User: A methionine among glutamates marks the site on this target, an HTH cro/C1-type domain-containing protein from Bacillota.

Target sequence: MTRLDFINKASEKLKLIRIENQFTQDKMADILGISKKTLVQIEKGRSTLSWAGSVTLCTIFRNSEILEMTFGGDPQDIILSLAFTDYERKEKTMGGKVWWINIKWTDEFRIQQNIVSEHYRILDGQDRRICSSFDYGFIKTRLQELSDDCGV

Starting minibinder, 67 residues: DRLAKQIRDALWLRAVEAANSGEIEEMEEALSAARRFRALLPEDSEYYAEMQNAISYLERRIREARQ

Backbone model:
Amino acid sequence: MTRLDFINKASEKLKLIRIENQFTQDKMADILGISKKTLVQIEKGRSTLSWAGSVTLCTIFRNSEILEMTFGGDPQDIILSLAFTDYERKEKTMGGKVWWINIKWTDEFRIQQNIVSEHYRILDGQDRRICSSFDYGFIKTRLQELSDDCGV
Amino acid sequence: DRLAKQIRDALWLRAVEAANSGEIEEMEEALSAARRFRALLPEDSEYYAEMQNAISYLERRIREARQ
């Protein structure tokens, strides 16, 4: 998934998220920090959100079931993987095991792949996300590095 | 392609409005419509994936409404 793909998917869901929350266009535009005119154009399919606007939508409406179905759970991992090449921050996962399959593991760590977005993450033995990426080569290298550090 | 996009948009909107209503019959009708459109699409189509997402959304809302 590219930033453009993410922006397009988020933009196509903007109206649905507004309706899900029963907001007017004025209210939604205020929440997102954009003009009503801009929001109307996006909802008509005549323009898209910016990268920043797409991140804002997914952050404020993080619990949206529409976004969950669209991105395969919490969109935060996708956002961080698109923003950083080598994002690493240990954070306890928020559940949603149905969206992930295990593809490789060591005694201490495992690689999972999202069934919707197809991006990868590494979990530790405490189910904390160590890192995430769309690049499996990066993830495999990182797994080896983490396992070497632990094998001291 | 334009027609498929318009149908996808209409069915997603119907799904969200049905879910907001809380009426199981409306959600089941929206679900049936989404399934029928999905059946007309190639499995590698983005619109097939979109209908799978809308179907999953409705199935969860129906399950919640029955609790």

How do they meet?

Expert: The binder's helix 3 lays N53, S56 and R60 against that methionine, M69, while R60 and R61 pair with nearby target glutamates. From helix 1, W12, L13 and V16 cover the target's hydrophobic L16, I19 and I66. All structures here are predicted, and the binding outcomes are computed from them, not measured. Each round changes the best design so far, called the template.

User: What does W12F+Y57L do?

Expert: Predicted binding is stronger, and this becomes the template. F12 keeps tryptophan's contacts with target L16 and I66 and adds K13 and M69. Y57 lay against target E65 and I66; L57 meets E65, E68, M69 and W99. The smaller side chains may let the helices settle differently, since the pose shifts, but neither change can be credited alone.

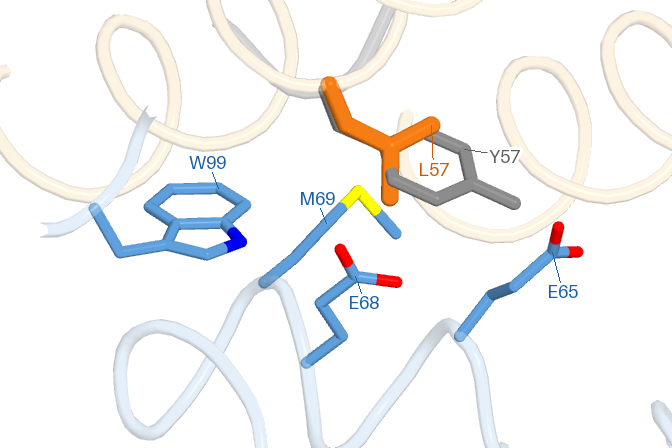
Y57L is shown near E65, E68, M69 and W99, with the old side chain gray, the new one orange and target residues blue. Throughout, dashed lines are the polar contacts of just the one model drawn; the text goes by what most predictions agree on, which may be fewer bonds.

User: And D9Q+F12I?

Expert: It scores far below the template. No reliable placement emerges, so the new contacts are unknown. D9 rests against target L16 beside F12, and a branched isoleucine may fill that patch less well than a flat ring.

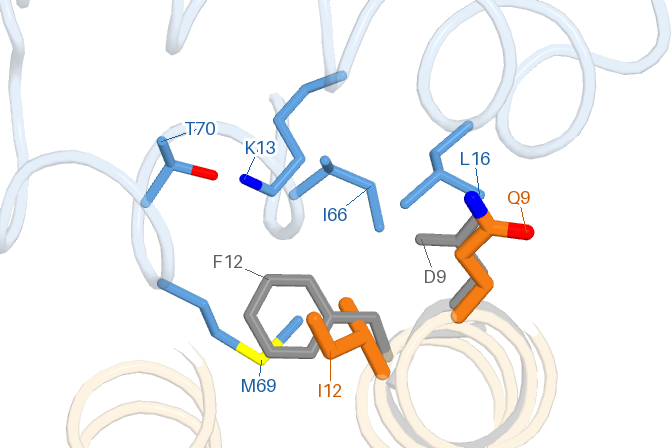
D9Q+F12I is overlaid on the earlier pose near target K13, L16, I66 and M69.

User: What about F12M+L57Y?

Expert: The pair is predicted to be neutral, and the template stays. M12 keeps phenylalanine's partners except target I66, while Y57 keeps leucine's and adds a hydrogen bond to target E65. Both changes may be tolerated, or a loss may offset a gain.

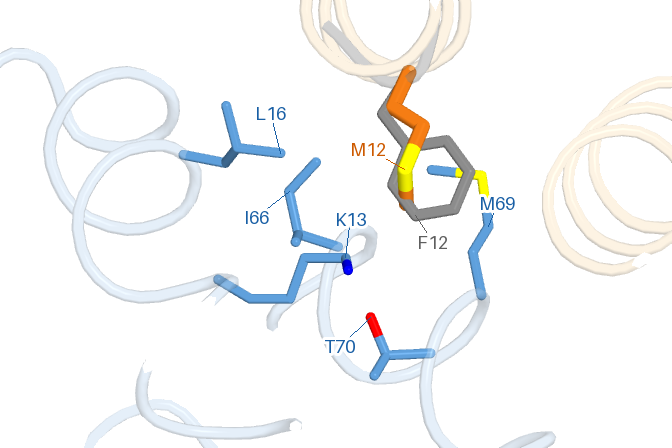
F12M is shown among target K13, L16, I66 and M69.

User: How does A19I+E50N fare?

Expert: It is disfavored by the calculation. Position 19 on helix 1 only grazes target E65 either way. On helix 3, N50 gives up the salt bridge to target K13 and merely brushes M69. Losing that attraction may outweigh relief from the like charge of target E12.

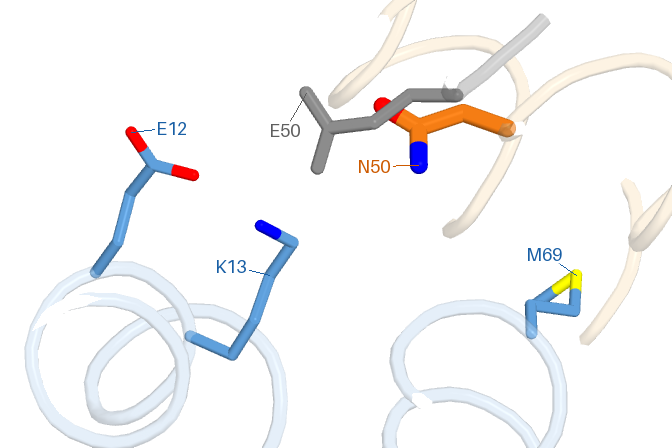
E50N is shown beside target E12, K13 and M69.

User: What happens with N53Y+L57Y?

Expert: Predicted binding is much weaker, with no dependable pose. In the template, N53 hydrogen-bonds to the backbone of target M69 and lies against M69 and W99. Tyrosine may be too long to do the same. Y57 was tolerated alongside M12, which casts suspicion on Y53 without isolating it.

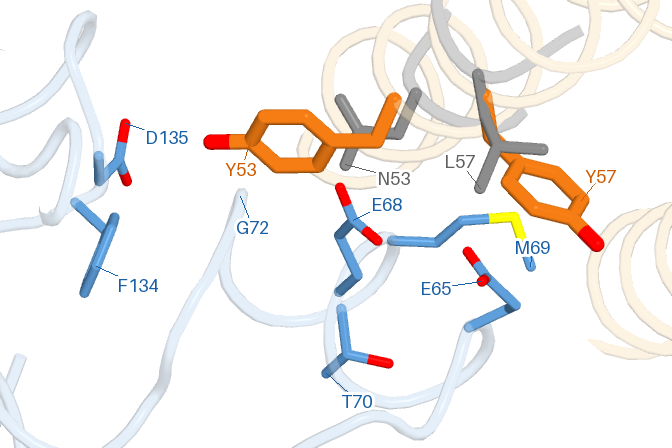
N53Y+L57Y is shown near target E65, E68, M69 and T70.

User: And R60L+R61H?

Expert: This is expected to reduce affinity sharply. The template's R60 and R61 form salt bridges with target E68 and E65, respectively. The variant's placement is uncertain, but leucine and a mostly uncharged histidine would poorly complement that acidic stretch.

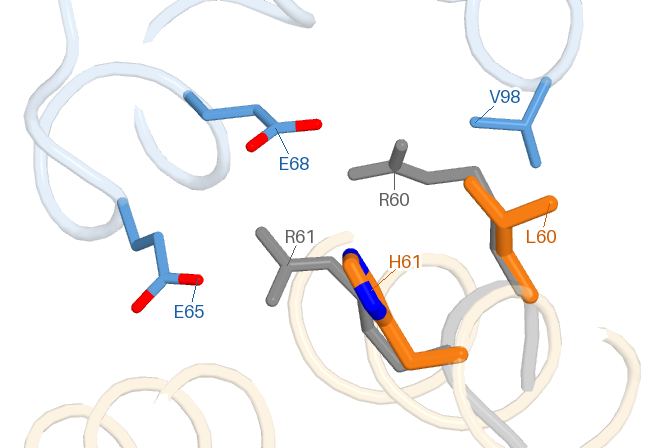
R60L+R61H is overlaid on the earlier pose beside target E65, E68 and V98.

User: What does N20K+S56H give?

Expert: It is predicted to be beneficial, and both changes enter the template. The contacts do not explain why. On helix 1, N20's hydrogen bond to target E65 gives way to a lysine skimming target E20 and E65. S56 touched target W99, whereas H56 has no consistent partner here. Positive charge near the glutamates may help.

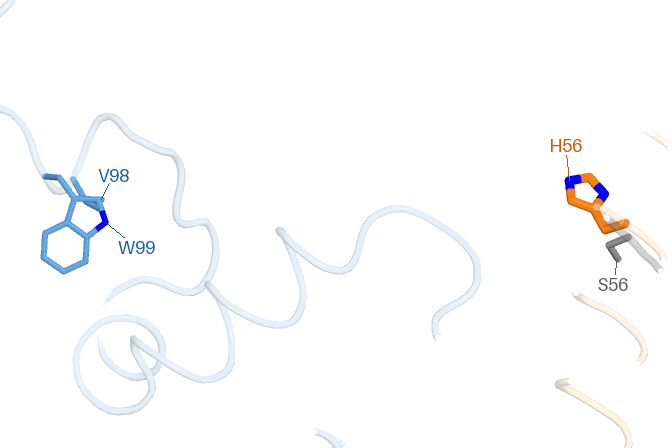
S56H is shown near target V98 and W99.

User: How about K20R+E50G?

Expert: It scores below the new template. R20 engages more closely than lysine, forming salt bridges with target E20 and E65 and a hydrogen bond to the E20 backbone. G50, however, loses the bridge to target K13, and glycine tends to destabilize helices. Those costs may exceed any gain.

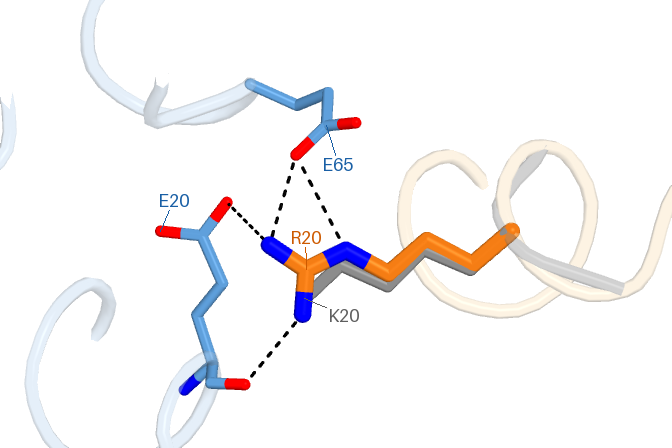
K20R is shown with target E20 and E65.

User: What comes of E50F+L57Y?

Expert: The calculation strongly disfavors it. F50 only brushes target K13, where glutamate made a salt bridge. Y57 keeps leucine's contacts, reaches target W99 and hydrogen-bonds to E65, so the missing charge pair seems the likelier cause.

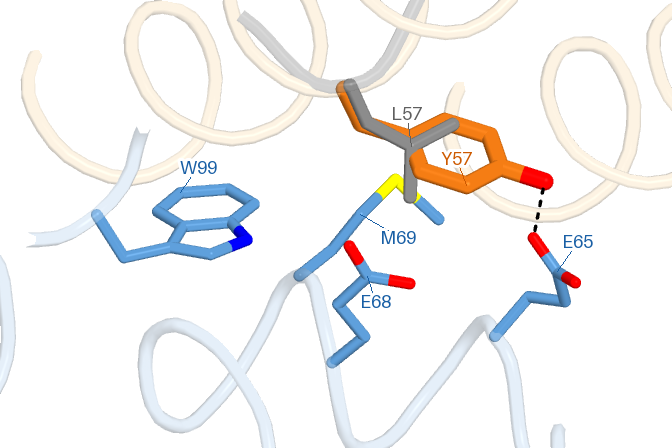
L57Y is shown against target E65, E68, M69 and W99.

User: And V16W+E50L?

Expert: Predicted binding is far weaker, and the binder cannot be placed reliably. V16 fits against target E20, E65 and I66, where tryptophan may be too bulky. Leucine at 50 also cannot form a salt bridge with target K13.

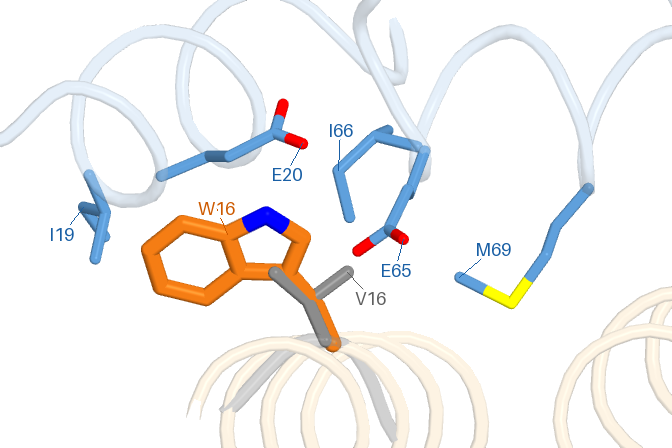
V16W is overlaid on the earlier pose among target I19, E20, E65 and I66.

User: What is the result of F12Y+L13V?

Expert: This round is predicted to be deleterious. Y12 has the same partners as phenylalanine, but the shorter V13 keeps only target I19 and loses L16. Thinner hydrophobic coverage could be responsible, as could a hydroxyl in a largely nonpolar patch.

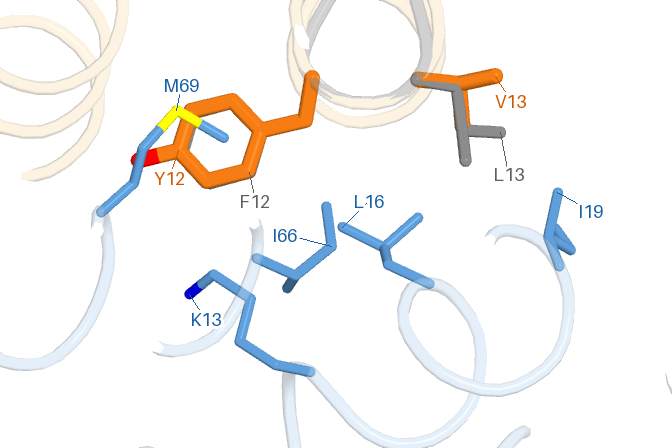
F12Y+L13V is shown with target K13, L16, I19, I66 and M69.

User: How does R8D+N53L compare?

Expert: It scores far below the template and yields no trustworthy pose. R8, on helix 1, pairs with target E12, which aspartate would probably repel. Leucine's side chain cannot replace N53's hydrogen bond to the backbone of target M69. Either loss could matter.

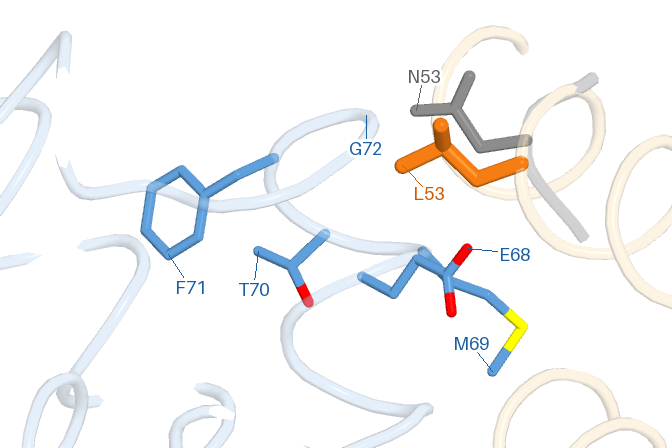
N53L is overlaid on the earlier pose near target E68, M69 and T70.

User: What about D9P+A19L?

Expert: Affinity is expected to fall steeply, and the pose is unresolved. The template's D9 leans on target L16, while A19 hardly reaches target E65. Proline lacks the backbone hydrogen that a helix relies on, so it may distort helix 1 at the interface.

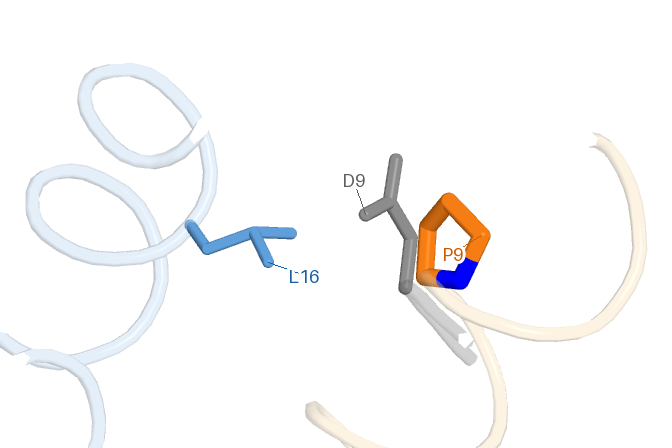
D9P is overlaid on the earlier pose beside target L16.

User: And F12A+L13A?

Expert: The pair is predicted to be highly deleterious, leaving no credible placement. F12 and L13 together cover target K13, L16, I19, I66 and M69. Alanine's methyl group is probably too small to bury that surface.

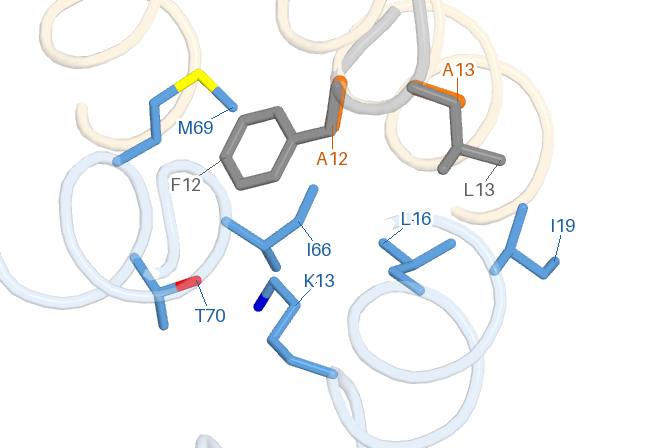
F12A+L13A is overlaid on the earlier pose near target K13, L16, I19, I66 and M69.

User: What does V16H+E50D do?

Expert: Predicted binding is much weaker. H16 gains hydrogen bonds to target E20 and E65 but loses valine's contact with I66. D50 keeps the negative charge yet no longer holds target K13. This suggests that nonpolar packing at 16, side-chain reach at 50, or both are important.

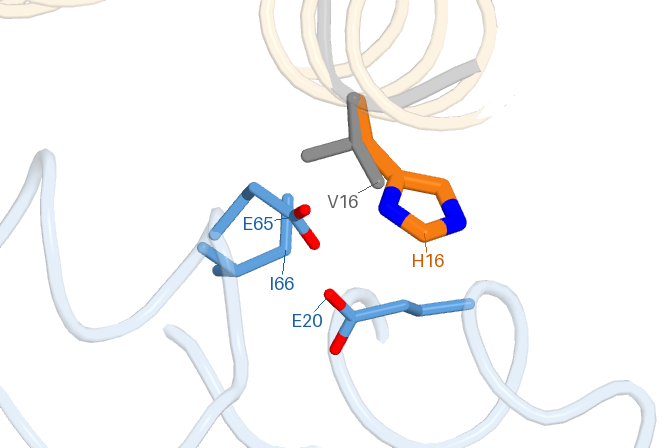
V16H is shown with target E20, E65 and I66.

User: How does A19V+I55V fare?

Expert: It is favored by the calculation and becomes the template. V19 grazes target E65 as alanine did, position 55 on helix 3 has no lasting target contact before or after, and V16 loses its contact with E65. These contacts leave the gain unexplained.

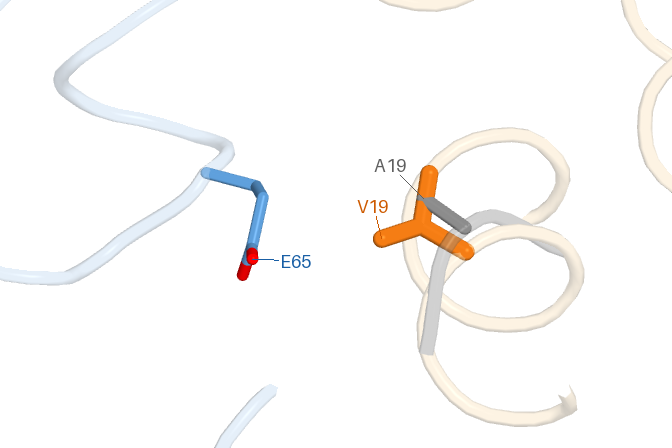
A19V is shown near target E65.

User: Which design is best overall, and what does this target want?

Expert: The best carries W12F+A19V+N20K+I55V+S56H+Y57L, and its predicted binding is far stronger than the starting design's, with a confidently modelled interface.

Final sequence: DRLAKQIRDALFLRAVEAVKSGEIEEMEEALSAARRFRALLPEDSEYYAEMQNAVHLLERRIREARQ

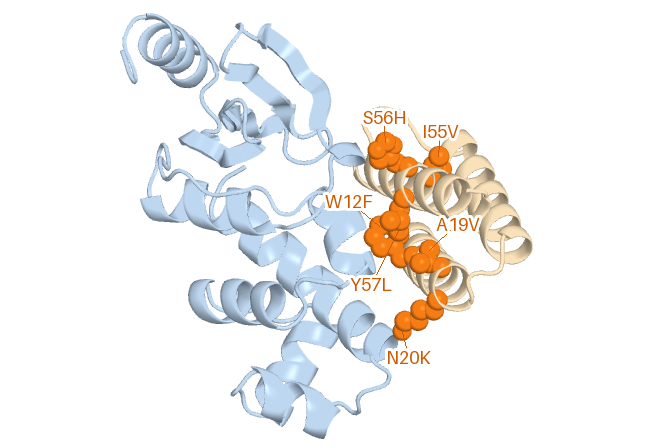
The whole final complex shows the target in pale blue and the binder in pale orange, with side chains that differ from the start as orange spheres.

The predictions favor a hydrophobic center of moderately sized side chains. On helix 1, that means F12, L13 and a compact V16 over target L16, I19, I66 and M69, with methionine a possible alternative at 12. On helix 3, L57 lies against target M69 and W99, while a small polar N53 hydrogen-bonds to the M69 backbone. In the final model, H56 also hydrogen-bonds to the backbone of target V98 and touches W99 and I115.

Around that center, they favor complementary charges: binder R8 for target E12, E46 for K9, E50 for K13, and R60 and R61 for the acidic E65 and E68 region. Because changes come in pairs, individual roles remain inferences. The predictions argue against stripping 12 and 13 to alanine, placing large rings at 16, putting proline in helix 1, removing the interface arginines, or replacing N53 or E50, even when the accompanying change adds hydrogen bonds.